# A nanobody against a helical face of a halobacterial HIT protein

The site on this HIT family protein from Halobacteria poses a problem of mixed chemistry. Acidic and basic side chains lie along a helix, interspersed with small residues that leave its surface open, and aromatic rings sit nearby. A binder, here a 120-residue nanobody, has to cover nonpolar surface without stranding charges away from water.

Target sequence: MSDCVFCEIVADAESAHRLYEDDRTLAVLDDAPAATGHALVVPKAHHETLTDMPGDLASAVFWTVQRVAAGIEDALDPDGVSVVQSNGAAAGQEIGHAHVHVVPRHGDDDVTVSWPDDGEVDAETARRLRDAL

Starting nanobody: QVQLVESGGGLVQAGGSLRLSCAASGSISSIFSMGWYRQAPGKQREVVATSFSHLGPVYADSVKGRFTISRDNDKNTVDLQMNNLKPEDTADYYCRARLEEGGRITDKYWGQGTQVTVSS

The predicted pose of the binder on its target:
Amino acid sequence: MSDCVFCEIVADAESAHRLYEDDRTLAVLDDAPAATGHALVVPKAHHETLTDMPGDLASAVFWTVQRVAAGIEDALDPDGVSVVQSNGAAAGQEIGHAHVHVVPRHGDDDVTVSWPDDGEVDAETARRLRDAL
Amino acid sequence: QVQLVESGGGLVQAGGSLRLSCAASGSISSIFSMGWYRQAPGKQREVVATSFSHLGPVYADSVKGRFTISRDNDKNTVDLQMNNLKPEDTADYYCRARLEEGGRITDKYWGQGTQVTVSS
């Protein structure tokens, strides 16, 4: 039984401003945007995270992300576009339905996407990751 | 490759009208968007109007109600009807196209520009 806000949006064409839709994906405006034109892209099927999706569905989602980003560029002429997808509470995921933020950026905006950069490279970690892939 | 050629610029008095046209030629598979940008001397380029293949047109706030973009898919042209022109509309006007080729959205293609001067 779904308490998922994105599943409700998928089911109800009037619940959000729809930007793009195909058989498997939906793009809508964020209802609490970080910038004018802040969009969300979701799979229509409920999957909590990126790695929970079948690979072909993940590809379809990012196909829609590319199209939405290009449309934002052509319609709004931003200085840049941030694409952000988070998996798990520690990464900031607040809704358990995979969603990709597509955020128009401007040179003096107050949108923050950053990481600390004071870590060191660990060659053993690199080897372990290569072996897993 | 795609080439874009603009025409229709010129000198016009404030309150007048001009119609710009942009013709696209070359290997044109599918158009994602075509539009008009402008750049006044000493200013940054700005978007004026964009025509999308599957959506209605989008206009900058400064030109809404005065400018109309239209496209002829048979001729691969995009026109900009500019009415009630103001001195602030004085700029070089550039056509831009973006294609969709084999499922890939291409880089932007630009024309060489056409000068519009609106005298007071």

Numbering runs sequentially along each chain, without an antibody scheme. All structures and outcomes here are computed, and none has been checked by experiment.

At the start, the nanobody's F32 in CDR1 lies over target R67, A70 and G71. Its S33, T50, F52, R96 and R98 gather around target D74, while its E100 pairs with target R67. Each candidate carries nanobody replacements made on the current lead, initially the starting design, and is compared with that lead.

## 1. F32→V

With F32→V in CDR1, predicted binding is greatly reduced. The phenylalanine covers target R67, A70 and G71, whereas the valine candidate has no reliable docked position. Alanine and glycine leave a shallow patch that a broad ring can fill, and valine is probably too short to reach it.

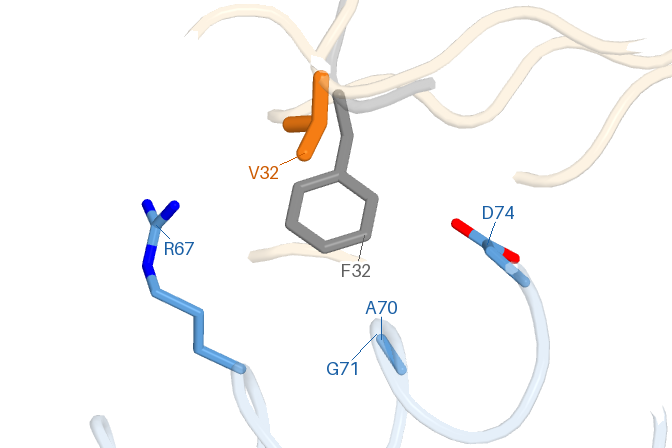
F32→V beside target R67, A70, G71 and D74, with the old side chain gray, the new one orange and target residues blue. Each close-up shows one of several predicted models, with close polar atoms joined by dashes; the text counts only contacts that most of the models share.

## 2. E100→F

The candidate carrying E100→F in CDR3 is predicted to bind more weakly. Glutamate forms a salt bridge with target R67; with phenylalanine, the placement of the nanobody becomes uncertain. A ring can stack against arginine, but here it apparently cannot substitute for an opposite charge.

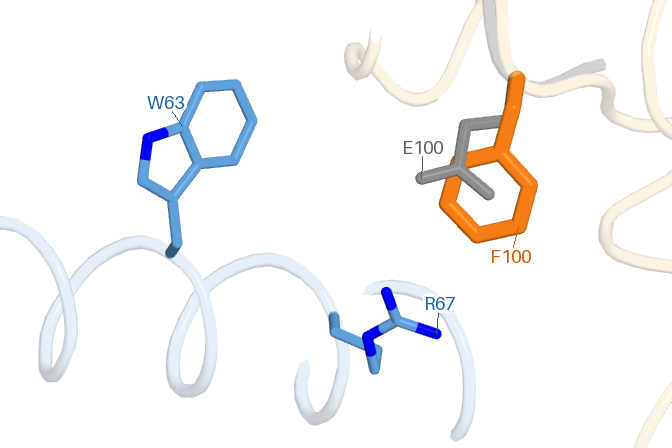
E100→F with target W63 and R67.

## 3. S33→A and K108→L

Combining S33→A in CDR1 with K108→L in CDR3 leaves predicted binding essentially unchanged. Alanine still touches target D74 but gives up serine's hydrogen bond, and leucine loses the lysine's glancing contact with that aspartate. Elsewhere, nanobody I105 gains target Q66, and R96 loses its packing against D74. The serine's hydrogen bond seems dispensable in this combination. The starting design remains the current lead.

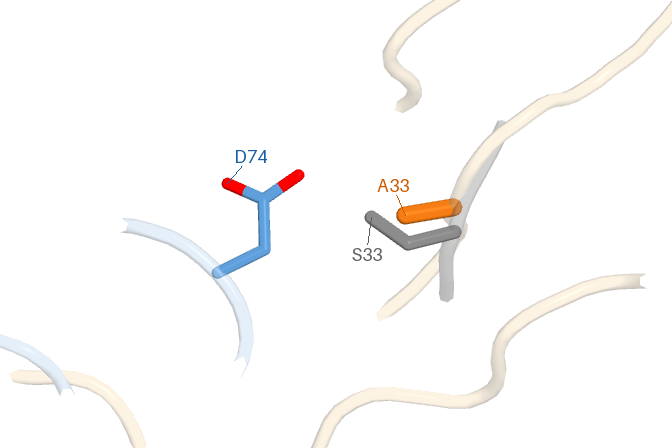
S33→A next to target D74.

## 4. T50→V and H54→Y

Together, T50→V and H54→Y in CDR2 are computed to be favorable. Histidine has no consistent partner, but tyrosine reaches target Y20, W63 and R67, whose rings and long side chain suit an aromatic neighbor. Valine stays against target D74 without threonine's hydrogen bond to its backbone, which now bonds to framework Y37.

Nanobody G103 also gains a backbone hydrogen bond to target Q66, which I105 now touches, while F32, V47 and F52 lose contact with target G71, D77 and A75, respectively. The aromatic contacts are a plausible source of the gain, though neither replacement is tested alone. Both enter the current lead.

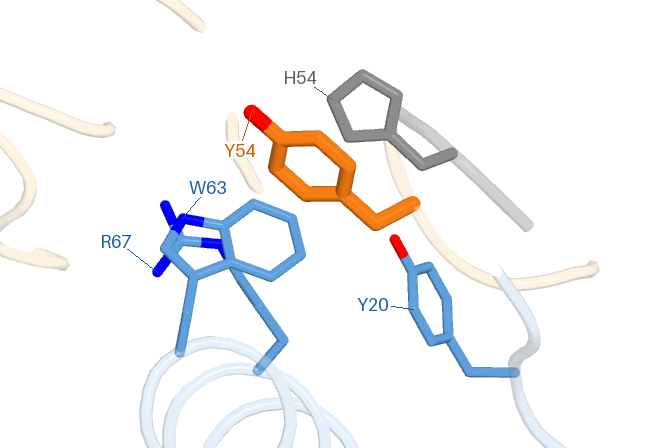
H54→Y among target Y20, W63 and R67, with the old binder laid onto the new pose.

## 5. F32→L and F52→R

Predicted binding falls sharply with F32→L in CDR1 and F52→R in CDR2. In the current lead, F32 rests on target R67 and A70, and F52 on target G71 and D74. Without these rings, no dependable complex emerges. Losing two flat surfaces against the helix may be the cause, but their shares cannot be separated.

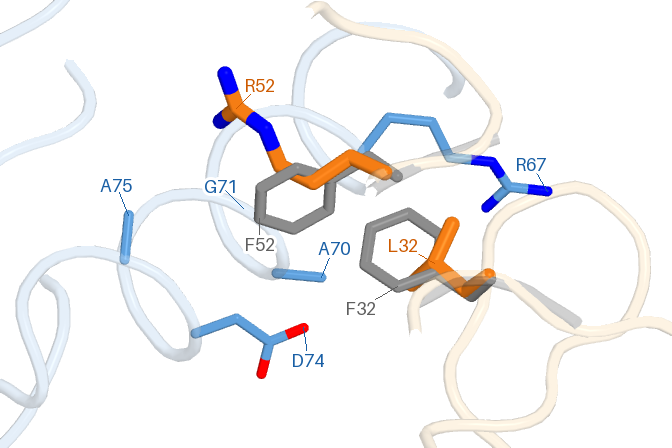
F32→L and F52→R, laid onto the earlier design's pose, with target R67, A70, G71, D74 and A75.

## 6. S33→N and F52→K

The pair S33→N and F52→K is predicted to bind far more weakly. Serine's hydrogen bond to target D74 and the ring's contacts with target G71 and D74 give way to an uncertain docking. A positive charge near an aspartate sounds attractive, but lysine may cover the helix poorly, and asparagine may crowd the space that serine occupies.

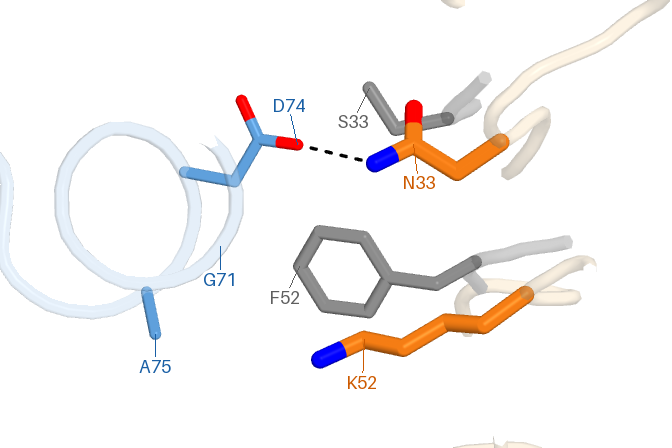
F52→K and S33→N near target G71, D74 and A75.

## 7. F32→Y and R98→G

F32→Y, with R98→G in CDR3, is computed to be strongly unfavorable. The original ring lies on target R67 and A70, and the arginine bridges target E73 and D74; the candidate finds no convincing orientation. Glycine removes both salt bridges and may loosen the loop, while tyrosine brings a hydroxyl to a largely nonpolar contact. Either could matter.

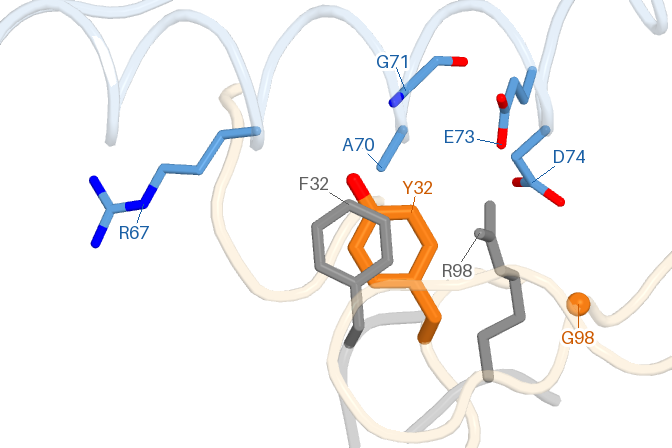
F32→Y and R98→G with target R67, A70, G71, E73 and D74.

## 8. F32→L and S33→Y

Making F32→L and S33→Y side by side in CDR1 greatly reduces predicted binding. The phenylalanine's contacts with target R67 and A70 and the serine's bond to target D74 have no trustworthy counterparts in this candidate. Leucine offers less flat surface, and tyrosine may be too bulky for its position.

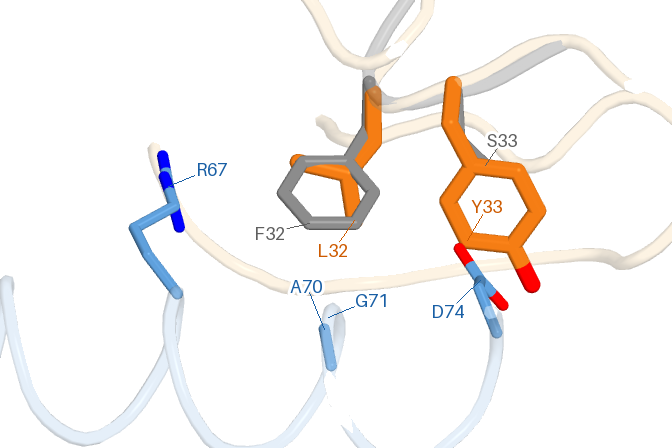
F32→L and S33→Y, laid onto the earlier design's pose, beside target R67, A70, G71 and D74.

## 9. Y54→F and R98→G

With Y54→F in CDR2 and R98→G in CDR3, the nanobody is predicted to bind much more weakly. Y54 contacts target Y20, W63 and R67, and R98 pairs with target E73 and D74, but the new complex is too uncertain to read. Phenylalanine keeps the ring, and candidate 7 shares R98→G, so suspicion falls on losing the arginine, although that replacement is never isolated.

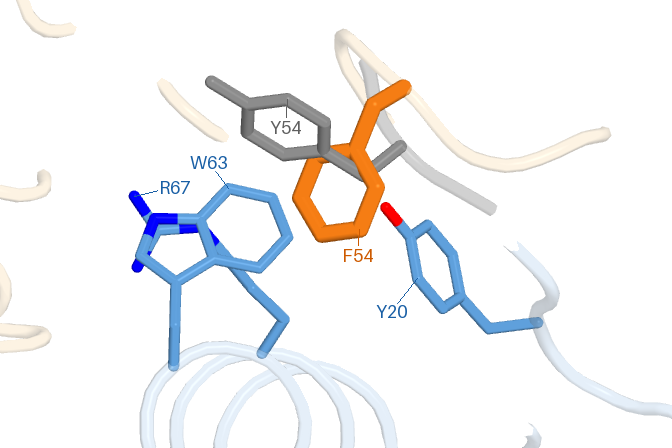
Y54→F, laid onto the earlier design's pose, with target Y20, W63 and R67.

## 10. R96→Y and E100→Y

Two CDR3 replacements, R96→Y and E100→Y, reduce predicted binding. Y96 still rests against target D74 and Y100 hydrogen-bonds to target R67, but both original salt bridges are gone. Nanobody K108 picks up a salt bridge to D74 and F32 regains target G71, while I105 loses R67. Neutral contacts, even with help from the lysine, appear not to make up for the original charge pairs.

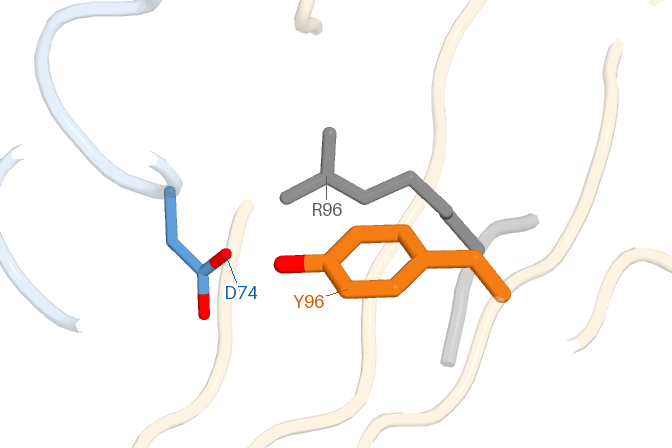
R96→Y against target D74.

## 11. E100→Q and I105→F

E100→Q and I105→F, both in CDR3, are computed to be unfavorable. Glutamine turns the salt bridge with target R67 into a hydrogen bond, and phenylalanine touches the same target residues as isoleucine: Q66, R67 and A70. Nanobody F32, S33 and V47 gain packing with target G71, D74 and L76, respectively, while V50 loses D74. The missing charge fits the other results at position 100, though the larger ring could also contribute.

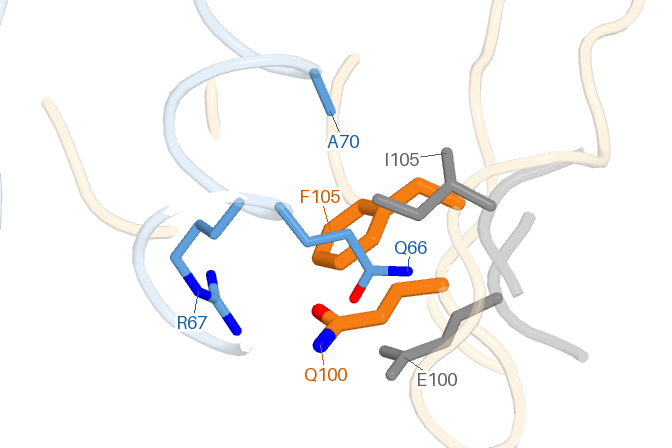
I105→F and E100→Q with target Q66, R67 and A70.

## 12. V58→A

Predicted binding is improved by V58→A in CDR2. Both side chains touch target A75, and the only gain is that nanobody F32 again reaches target G71. The smaller residue may let the nanobody settle closer, but the contacts do not establish why. This replacement joins the current lead.

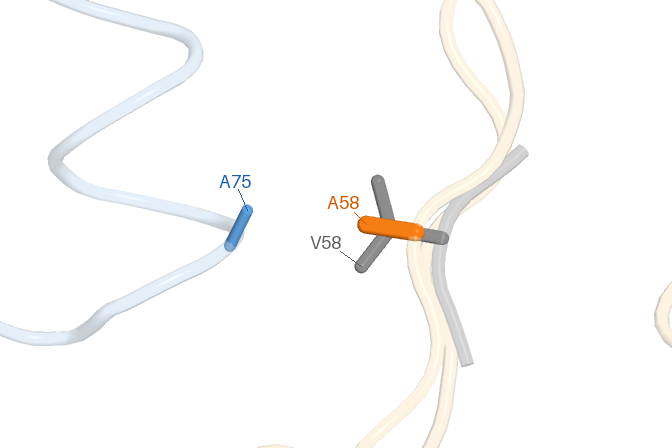
V58→A beside target A75.

## 13. G102→E

G102→E in CDR3 makes no appreciable difference to predicted binding. Neither residue has a lasting contact with the target, so the new carboxylate probably faces solvent. The current lead keeps its glycine.

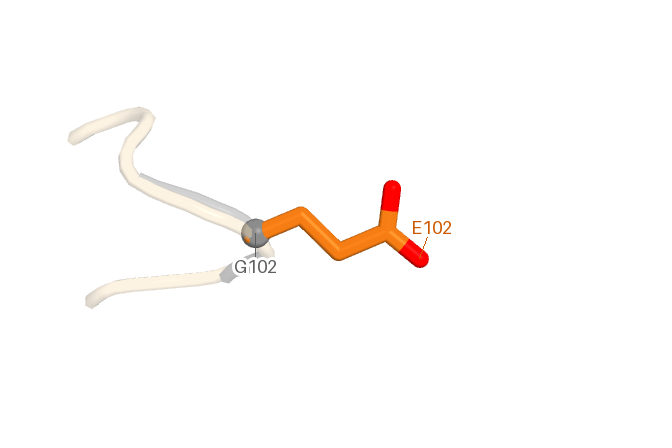
G102→E, with no target residue close enough to be drawn.

## 14. L55→F and G56→D

The candidate with L55→F and G56→D in CDR2 is predicted to bind more tightly. Leucine touches only target Y20, whereas phenylalanine also reaches target R67, V68 and G71, spanning strand and helix. Glycine grazes target L19, and aspartate has no consistent partner. The wider nonpolar coverage is the likelier explanation, although an effect of aspartate on the loop cannot be excluded. Both are carried forward.

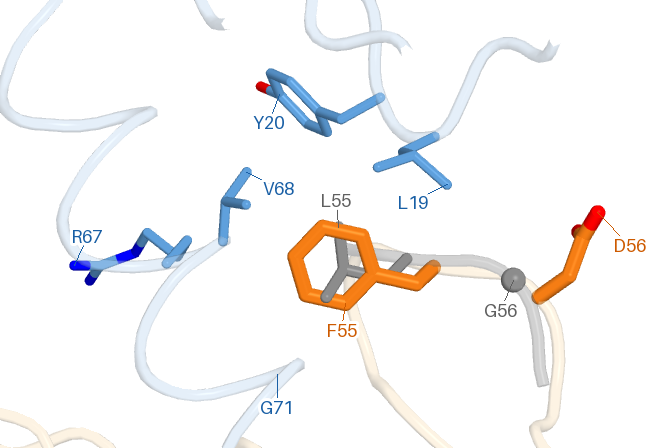
L55→F and G56→D with target L19, Y20, R67, V68 and G71.

## 15. F32→M and G103→R

Predicted binding is reduced with F32→M in CDR1 and G103→R in CDR3. Of the ring's three partners, target R67, A70 and G71, methionine keeps only A70. Arginine preserves the backbone hydrogen bond to target Q66 and leans on target W63, but nanobody Y54 loses that tryptophan. Thinner helix coverage and competition for W63 are both possible causes.

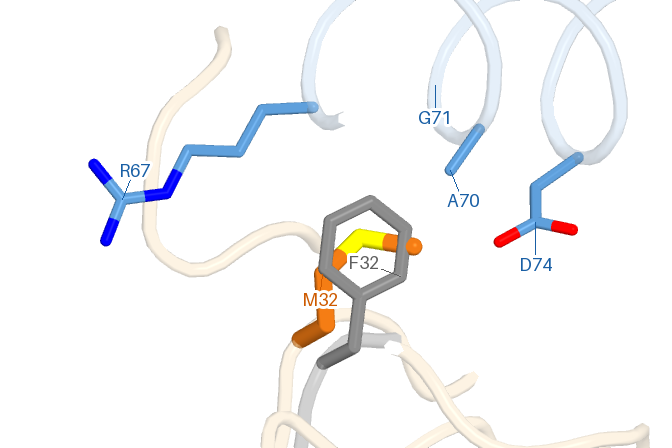
F32→M with target R67, A70, G71 and D74.

## 16. R96→E

R96→E in CDR3 is computed to be highly unfavorable. Arginine lies against target D74 and forms a salt bridge with it; with glutamate, the nanobody has no credible placement. The reversal probably substitutes repulsion for attraction beside the target's acidic E73 and D74.

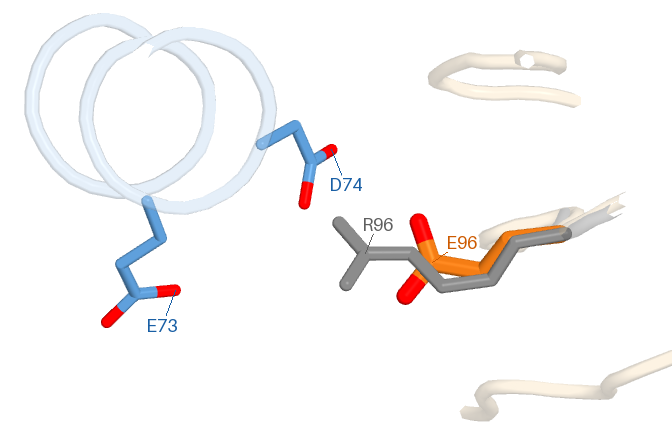
R96→E, laid onto the earlier design's pose, near target E73 and D74.

## What the predictions favor at this site

The best design is candidate 14, carrying T50→V, H54→Y, L55→F, G56→D and V58→A, all in CDR2. It is predicted to bind far more tightly than the start, with a confidently modelled interface.

Final nanobody: QVQLVESGGGLVQAGGSLRLSCAASGSISSIFSMGWYRQAPGKQREVVAVSFSYFDPAYADSVKGRFTISRDNDKNTVDLQMNNLKPEDTADYYCRARLEEGGRITDKYWGQGTQVTVSS

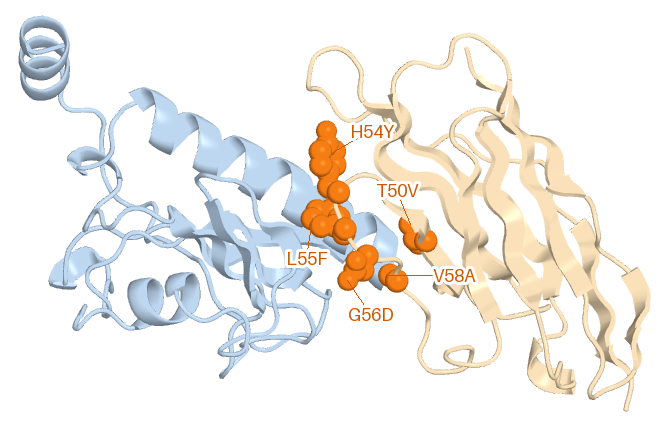
The final complex, with the target pale blue, the binder pale orange and side chains that differ from the start as orange spheres.

The predictions favor broad rings over the target's open helix surface. Nanobody F32 covers target R67, A70 and G71, and F52 covers target G71, D74 and A75. Y54 and F55 extend this coverage to target Y20, W63 and V68, while I105 lies along target Q66, R67 and A70. Alanine is preferred to valine at nanobody position 58, opposite target A75.

Around these contacts, the predictions favor complementary charges: nanobody R96 and R98 facing target D74, with R98 also reaching E73, and nanobody E100 facing target R67. Nanobody S33, Y37 and G103 add hydrogen bonds, although the serine's appears expendable.

The clearest things to avoid, each seen in isolation, are shrinking nanobody F32 to valine, making position 96 acidic and exchanging E100 for phenylalanine. Paired replacements also argue, less firmly, against removing R98, putting a basic residue at 52, enlarging S33 or settling for a neutral hydrogen bond at 100.